# A minibinder against chalcone–flavanone isomerase 1

This site on chalcone–flavanone isomerase 1, a flowering-plant enzyme, poses a problem of mixed chemistry. Its strands and loops expose hydrophobic side chains, while the neighbouring helices mingle acids, lysines and a few nonpolar residues. A binder has to meet both kinds of surface with a single fold.

Target sequence: MSSSNACASPSPFPAVTKLHVDSVTFVPSVKSPASSNPLFLGGAGVRGLDIQGKFVIFTVIGVYLEGNAVPSLSVKWKGKTTEELTESIPFFREIVTGAFEKFIKVTMKLPLTGQQYSEKVTENCVAIWKQLGLYTDCEAKAVEKFLEIFKEETFPPGSSILFALSPTGSLTVAFSKDDSIPETGIAVIENKLLAEAVLESIIGKNGVSPGTRLSVAERLSQLMMKNKDEKEVSDHSVEEKLAKEN

Starting binder, a helical protein of 92 residues: MKEQLKIQLEFWESLLEIAEAIEDAESARKLLDYGIEMSGGDPDLRKKYPPEERRKRYEEKKEKLKEKLKSPEEKKEFAEKIIEKFRKKVSE

Backbone model:
């Protein structure tokens, strides 16, 4: 019978496996350039083109989340299967808008200029906003700042573009020439809708990486099931022992 | 500037190399369409206009090129033309 001493912290940091996507390894936990909080690997996948069973990979994308994303999402989404979550627009909207940190690592397999990359990303963001009726002068100003950050950059194969999304609506941008994650970003854009749109453009319904969307759904489904099982086991154990934690 | 041109050259050379290895004409066409989508087709157009005007012109140019370059052979010839333009500019 395990001890039921003082109540432990609410939920442990999620234990997840690393992922390998086209010779790029996404480690289970990182720290973003915008925060000292550890983030767990929510999922990873490719952006590319399926050509008769051969997948031409343009970029490889990993999405990391703050640990409190699991209990936060579990309130409504615990018990859903991978398929149910993958098809759920509201589930991914709660990830995108949730009050937890998100971090995106985009590793280049084909080279791009910063101008090519940022123009495509902002085109996708503007399309999302226009569809939702959310495009204002504030968003246009954020787009101009985003384009300026990338204007003279180049991204050869193996380099990475990094986005840290704060729960308060900041987008931190960083670049890496290798597999490392810098401790600080090179720029911060204070626009909540842009931070959300960057992630939505990747894992949203029409996002550029359906594989990353599926990976996130699968891994969060598994984590929420573990959270459910641990809670029920803990509640049962408390009742049998007649002891109280906390 | 010259580093950006080298990256654009490497981009197109990579796409063309992959497209030439693909035997299925439809699949090769899709890959070259991605190249057009990412580049707006003409490197010189990017120099002439401010960013917002370039976005509008890129969309118009992309649609025109997709309508004009229907066959995989036509798209491969376009890619070769773009590569030659970039090679010239890099060597200048």
């Amino acid at each position: 019978m395990s001890s039921s001493n003082a109540c432990a912290s609410p939920s442990p940091f999620p234990a997840v496996t690393k992922l390998h996507v086209d010779s790029v390894t996404f480690v289970p936990s990182v720290k973003s350039p915008a925060s000292s909080n550890p983030l767990f690997l929510g999922g990873a996948g490719v952006r590319g083109l399926d050509i008769q069973g051969k997948f031409v990979i343009f970029t490889v994308i990993g999405v990391y989340l703050e640990g409190n994303a699991v209990p936060s999402l579990s309130v409504k989404w615990k018990g859903k299967t991978t398929e149910e979550l993958t098809e759920s627009i509201p589930f991914f909207r709660e990830i995108v808008t949730g009050a937890f940190e998100k971090f995106i690592k985009v590793t280049m397999k084909l080279p791009l200029t910063g101008q090519q990359y940022s123009e495509k990303v902002t085109e996708n963001c503007v399309a999302i906003w226009k569809q939702l009726g959310l495009y204002t002068d504030c968003e246009a100003k954020a787009v101009e700042k985003f384009l300026e950050i990338f204007k003279e950059e180049t991204f050869p194969p193996g380099s990475s573009i990094l986005f840290a999304l704060s729960p308060t609506g900041s987008l931190t941008v960083a670049f890496s020439k290798d597999d490392s994650i810098p401790e600080t970003g090179i720029a911060v854009i204070e626009n909540k809708l842009l931070a959300e749109a960057v992630l939505e453009s990747i894992i949203g319904k029409n996002g550029v990486s359906p594989g990353t969307r599926l990976s996130v759904a699968e891994r969060l489904s598994q984590l929420m099931m573990k959270n459910k099982d641990e809670k029920e086991v803990s509640d049962h154990s408390v009742e049998e022992k007649l002891a109280k934690e906390n | 500037m010259k580093e950006q041109l080298k990256i654009q050259l490497e981009f197109w050379e990579s796409l063309l190399e992959i497209a030439e290895a693909i035997e299925d004409a439809e699949s090769a066409r899709k890959l070259l369409d991605y190249g057009i989508e990412m580049s707006g087709g003409d490197p010189d157009l990017r120099k002439k206009y401010p960013p917002e005007e370039r976005r509008k012109r890129y969309e118009e140019k992309k649609e025109k090129l997709k309508e004009k370059l229907k066959s995989p052979e036509e798209k491969k010839e376009f890619a070769e033309k773009i590569i030659e333009k970039f090679r010239k500019k890099v060597s200048e």

All structures here were computed, and every change in binding reflects a model's assessment of the interface, not a measurement. Each trial made one edit to the parent, meaning the best design up to that point.

## The hydrophobic patches and the K120–E123 pair

In trial 1, with I to E at position 7 engineered into the binder, the target was predicted to find it a far looser partner. I7, in helix 1, had nestled against the target's P111, L112, T113, T154 and P156, whereas the edited binder could not be placed with confidence. Burying a carboxylate among these uncharged loop residues probably cost too much hydration.

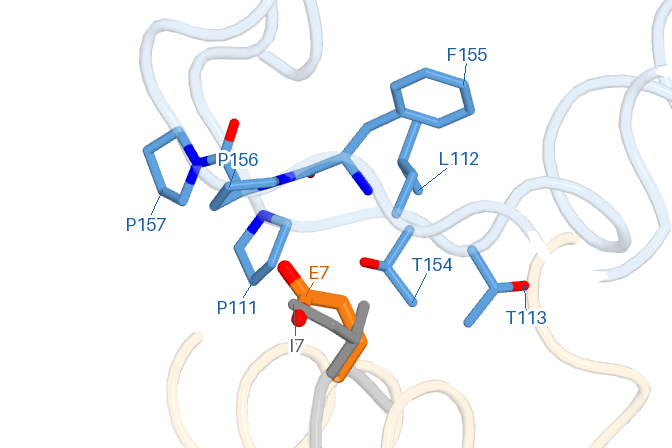
I to E at position 7 beside target P111, L112, T113, T154 and P156, with the old side chain gray, the new one orange and the target's residues blue. Only one of the repeated predictions is pictured each time, with dashes for its possible hydrogen bonds; some don't hold up in repeat predictions, and the text doesn't count them.

Trial 2 made the edit Y to F at position 34, and the computed outcome for binding was essentially no change. Either ring, projecting from helix 2, rested against the target's F58, and the backbone of binder M38 gained a hydrogen bond to target Q116. The hydroxyl seemed dispensable in this setting, but the edit was not kept.

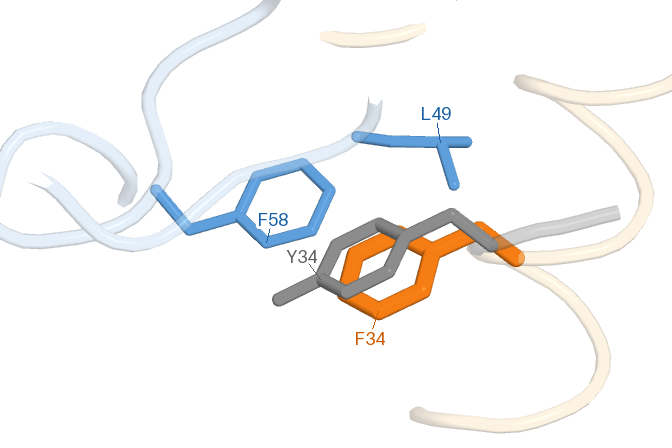
Y to F at position 34, with target L49 and F58.

For the binder carrying K to R at position 62, in trial 3, the modelled association was strongly favored over the parent's. The lysine in helix 4 had only grazed the target's E123. Arginine formed a salt bridge with it, despite lying near the positive target K120, perhaps because its broad guanidinium group engaged the acid more readily. Elsewhere, binder M38 gained the backbone hydrogen bond to Q116, while binder P51 and E52 reached target E144 and K130, respectively. This design became the parent.

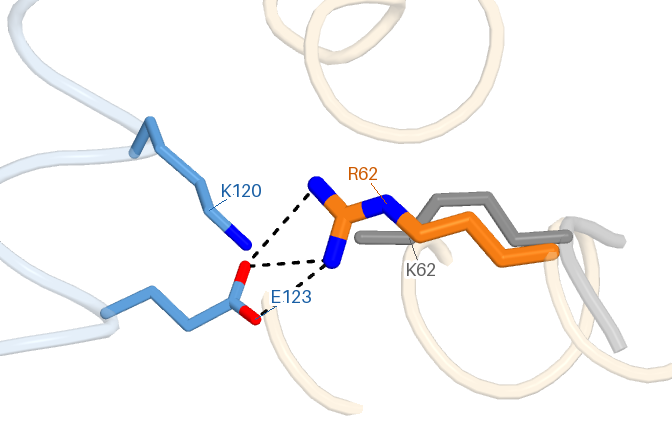
K to R at position 62, with target K120 and E123.

When trial 4 put Y to F at position 34 into this new parent, the target was expected to hold it much more loosely. The ring still met target F58, but binder M38 lost its hydrogen bond to Q116, and binder Q4 gained one to the target's K151 backbone. These shifts do not clearly explain the size of the drop. An edit tolerated in one parent was costly in the next, so Y34 stayed.

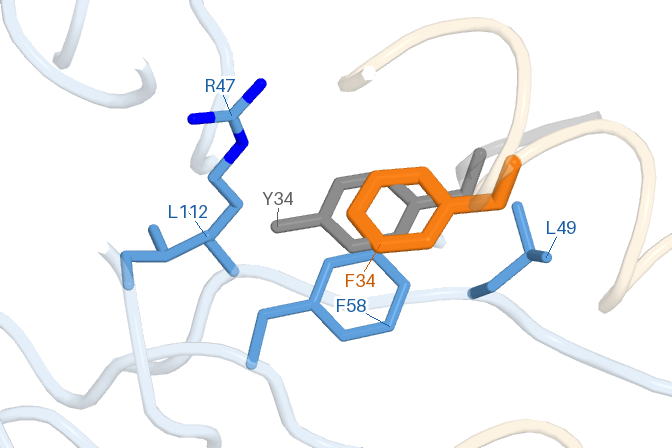
Y to F at position 34, with target R47, L49, F58 and L112.

## Along binder helices 1, 2 and 4

Trial 5 introduced E to P at position 17, and the predicted result was a steep decline in binding. Neither residue made lasting contact with the target. Proline lacks the amide hydrogen that a helix needs, so it may have distorted helix 1. The effects reached well beyond it: binder E52 lost its bonds to target K130 and Y135, and binder P51 moved from target E144 to E119.

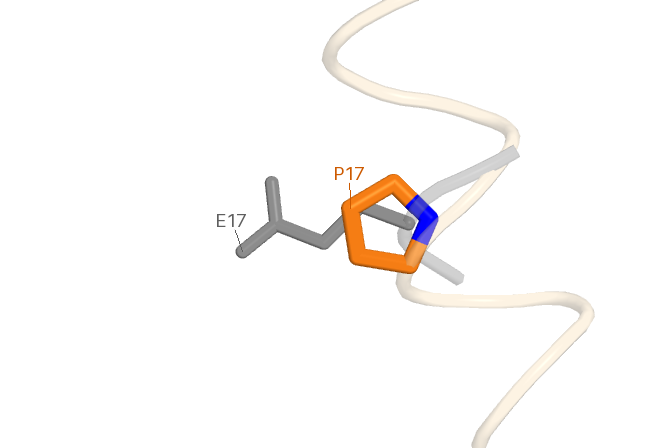
E to P at position 17, with no target residue near enough to draw.

With R to Y at position 62, in trial 6, the computed association was heavily disfavored relative to the parent. Tyrosine gave up the salt bridge to target E123 and found no stable contact in its place. The binder also shifted, losing the link between its E52 and target K130. Together with the lysine result, this suggested that the position needed a positive charge able to engage E123.

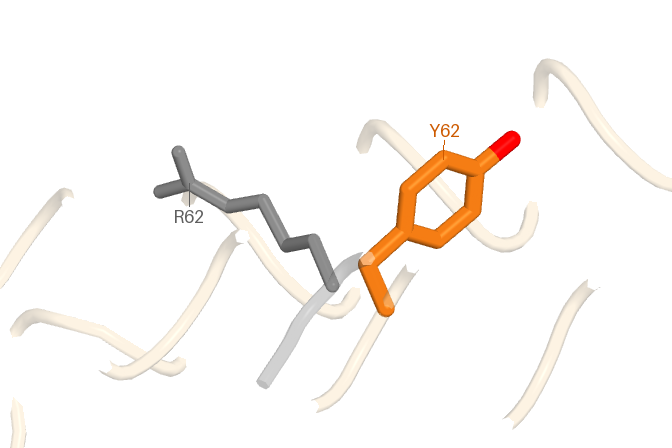
R to Y at position 62, with the old binder laid onto the new pose and no target residue near enough to draw.

In trial 7, given Y to W at position 34, the binder was predicted to be a much looser partner. The indole kept contact with target F58, but binder L31 lost its own, and the hydrogen bonds from binder M38 to target Q116 and binder E52 to target Y135 disappeared. The larger ring may have crowded its neighbours. Since phenylalanine also fell short in this parent, aromatic character alone seemed insufficient.

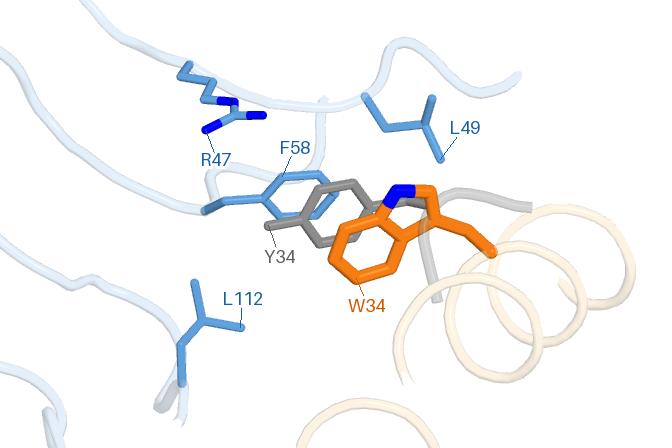
Y to W at position 34, with target R47, L49, F58 and L112.

The edit in trial 8 was F to L at position 11, and modelled binding fell sharply. From helix 1, phenylalanine had lain against the target's L112, while leucine met L110 instead. Binder P51 and E52 also lost their contacts with target E144, K130 and Y135. Leucine preserved the hydrophobicity, so the ring's size and flat shape probably mattered.

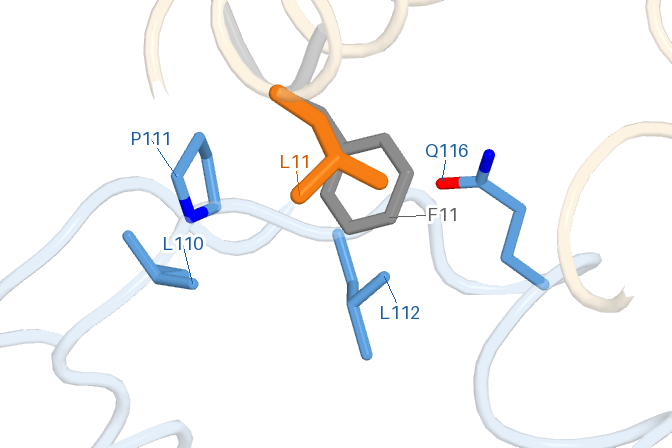
F to L at position 11, with target L110, P111, L112 and Q116.

For trial 9's binder, carrying L to D at position 31, the predicted association was far less favorable than the parent's. L31, in helix 2, had covered the target's strand residues L49 and F58. With aspartate, no reliable binding arrangement emerged. A short, charged side chain presumably could neither cover this greasy surface nor remain hydrated against it.

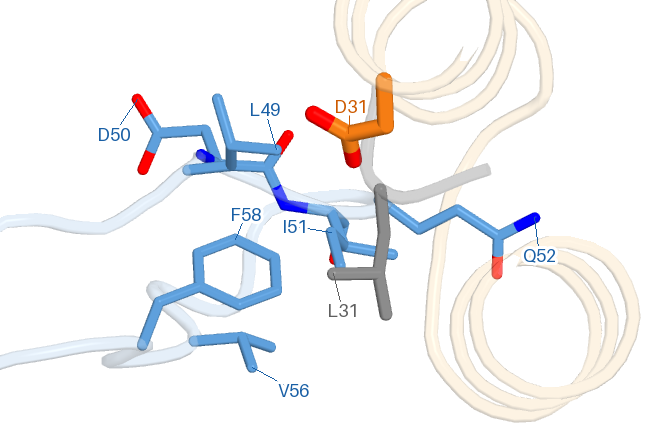
L to D at position 31, with target L49, I51, V56 and F58.

Once trial 10 had placed L to H at position 15, the target was expected to grip the binder far less tightly. Leucine, in helix 1, had only brushed target L110, and histidine brushed both L110 and F58. Such light contacts do not account for the loss. The polar ring may have disturbed the binder's own packing next to the interface.

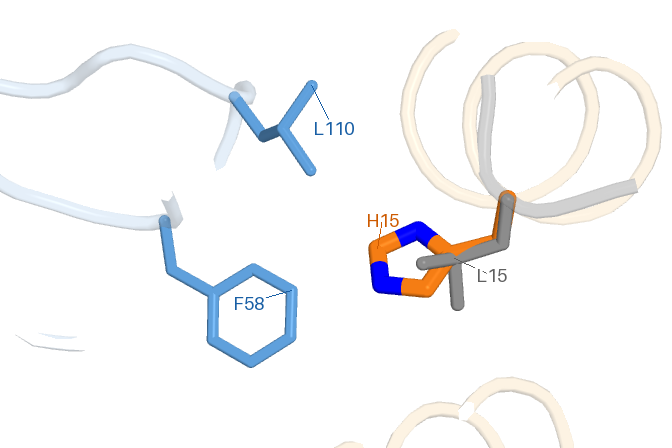
L to H at position 15, with target F58 and L110.

## Around target Q115 and Q116

Trial 11 changed R to P at position 46, with no appreciable change in computed binding. The arginine in helix 3 had formed a salt bridge with target E119 and both touched L147 and hydrogen-bonded to its backbone. Proline merely skimmed target Q115. The binder settled differently, however, and a new salt bridge from its R55 to target E123 may have helped compensate. The parent was retained.

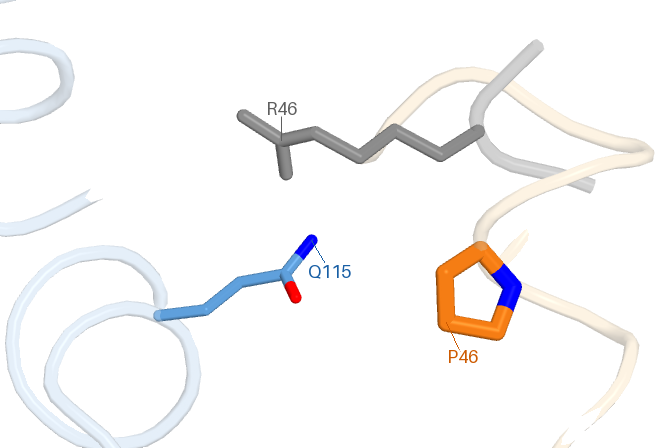
R to P at position 46 near target Q115, with the old binder laid onto the new pose.

In trial 12, the binder carrying D to E at position 42 was predicted to associate about as well as the parent. Both acids sat in a loop at the fringe of target Q115. The extra methylene preserved the charge and found no new partner, although binder E37 added some packing against target K120. The edit was not carried forward.

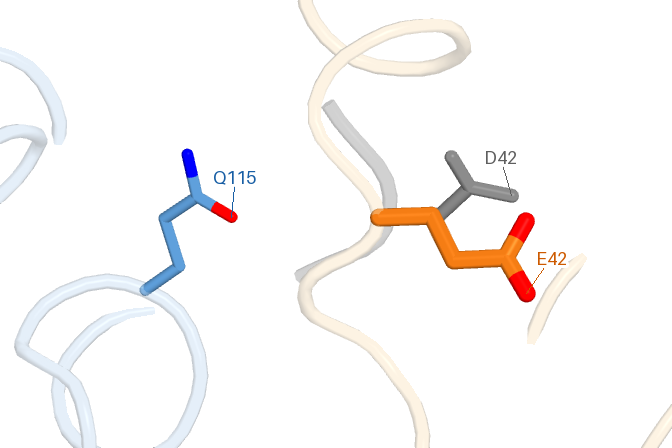
D to E at position 42, with target Q115.

With F to W at position 11 built in for trial 13, the modelled complex was much looser. Tryptophan met target P111 and Q116 instead of L112. Binder M38 also lost contact with L112, and binder L31 slid from target F58 to I51. Both a smaller and a larger residue had now left L112, suggesting a space closely matched to phenylalanine.

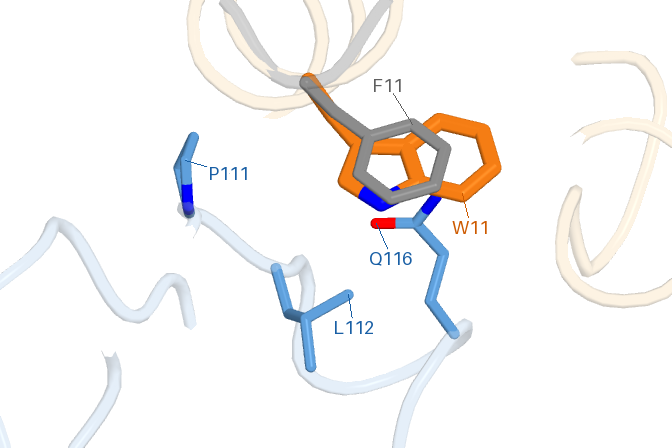
F to W at position 11, with target P111, L112 and Q116.

## Binder helix 4 and the target's helical face

Trial 14 made the edit E to K at position 59, and the predicted outcome was an improvement in binding. The glutamate had sat close to the target's E123, placing two negative charges together. Lysine made no persistent target contact, so the benefit most likely came from relieving that repulsion. This design became the parent.

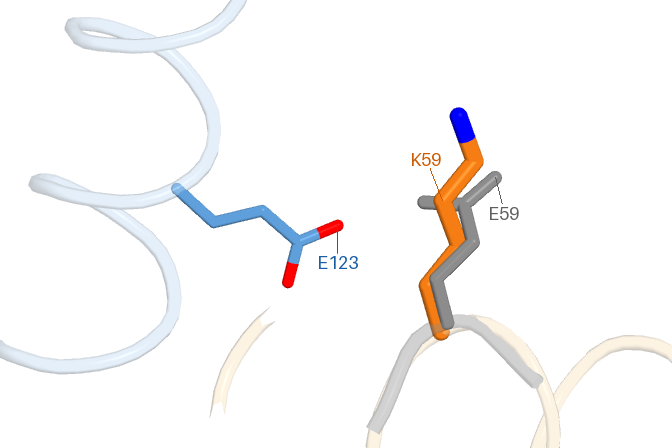
E to K at position 59, with target E123.

For the binder carrying R to F at position 55, in trial 15, the computed association was favored over the parent's. Arginine had leaned on target E123 and V126, and phenylalanine extended that footprint to T122 and V143. The ring apparently suited a nonpolar patch among the charged helical residues. Binder R54 lost its salt bridge to target E119, but binder R46 gained one to E148, and binder P51 reached V143. The edit was carried forward.

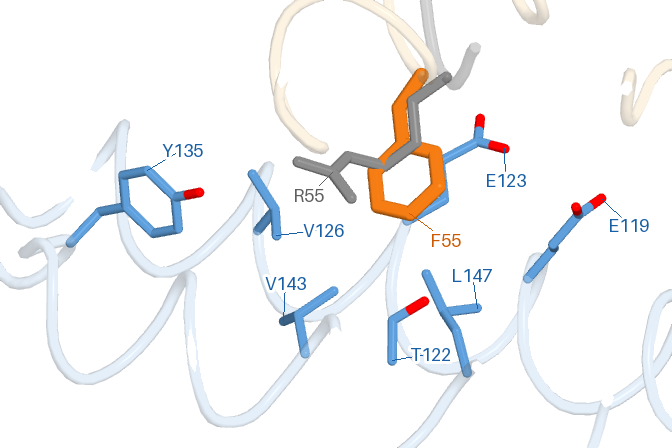
R to F at position 55, with target E119, T122, E123, V126, Y135, V143 and L147.

## The start of helix 1 and the target's T154 loop

In trial 16, with E to T at position 3, the target was predicted to find the binder an essentially unchanged partner. Glutamate had made only glancing contact with target T154, and threonine sat more snugly against it. A little extra packing at the helix tip seemed to count for little, and the parent stayed.

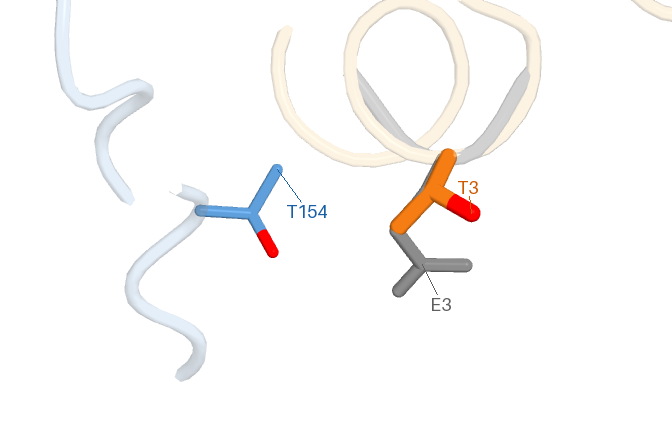
E to T at position 3, with target T154.

Trial 17 introduced I to K at position 7, and modelled binding remained about level. Lysine kept isoleucine's contacts with target P111, L112, T113, T154 and P156 and added F155, while the backbone of binder G41 hydrogen-bonded to target Q115. Its long hydrocarbon stem could plausibly replace isoleucine while leaving the charge exposed. Glutamate, tried in an earlier parent, had a shorter stem and a charge less suited to a loop bearing target E152 and E153. I7 was retained.

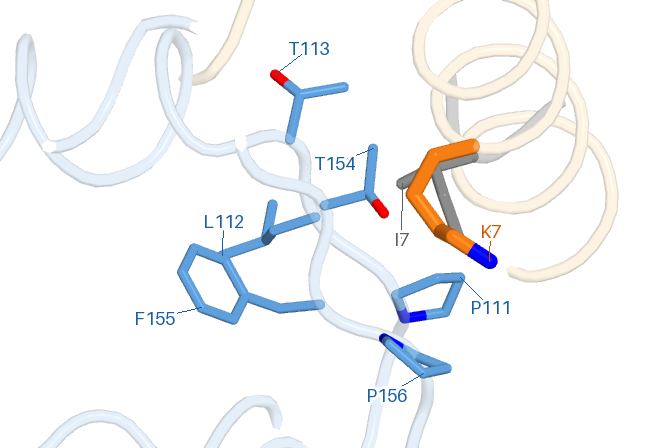
I to K at position 7, with target P111, L112, T113, T154, F155 and P156.

For the binder carrying Q to L at position 4, in trial 18, the predicted association was on par with the parent's. Glutamine had rested against target E152 and T154. Leucine kept T154 and exchanged E152 for T113, and binder G41 again bonded to target Q115. The exchange appeared roughly even, and the edit was not adopted.

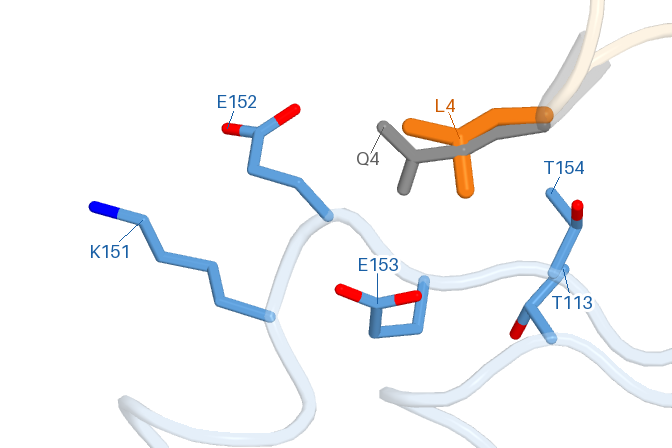
Q to L at position 4, with target T113, K151, E152, E153 and T154.

## The whole interface

The best design came from trial 15 and combined K to R at position 62, E to K at position 59 and R to F at position 55, all in helix 4. Its interface was modelled with confidence, and its predicted binding was far better than the starting design's.

Final sequence: MKEQLKIQLEFWESLLEIAEAIEDAESARKLLDYGIEMSGGDPDLRKKYPPEERFKRYKEKREKLKEKLKSPEEKKEFAEKIIEKFRKKVSE

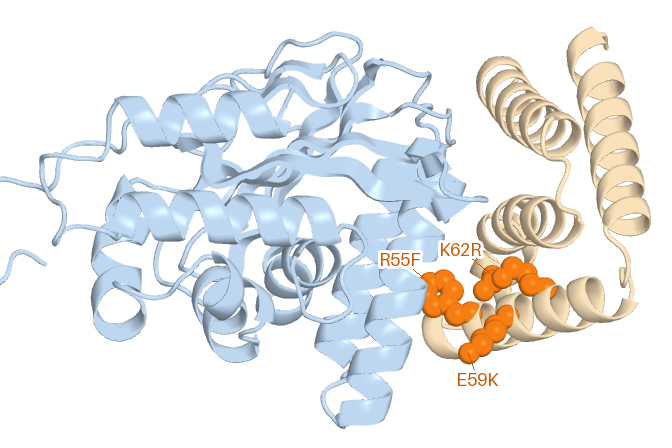
The final complex, with the target pale blue, the binder pale orange and the side chains that differ from the start as orange spheres.

On the target's strands and loops, the predictions favored well-fitted hydrophobic side chains: binder F11 against target L112, and binder L31 and Y34 against target F58, with leucine preserved at nearby position 15. Position 7 appeared to need a substantial hydrocarbon surface, which either isoleucine or lysine could supply. Positions 3, 4, 42 and 46 each tolerated the edit tried there.

On the target's helices, the predictions favored arginine at binder position 62 to pair with E123, lysine over an acid at 59, and phenylalanine at 55 to cover T122, V126 and V143. They disfavored acids at 7 and 31, histidine at 15, proline at 17, tyrosine at 62, a smaller or larger side chain at 11 and, once R62 was present, either alternative ring at 34.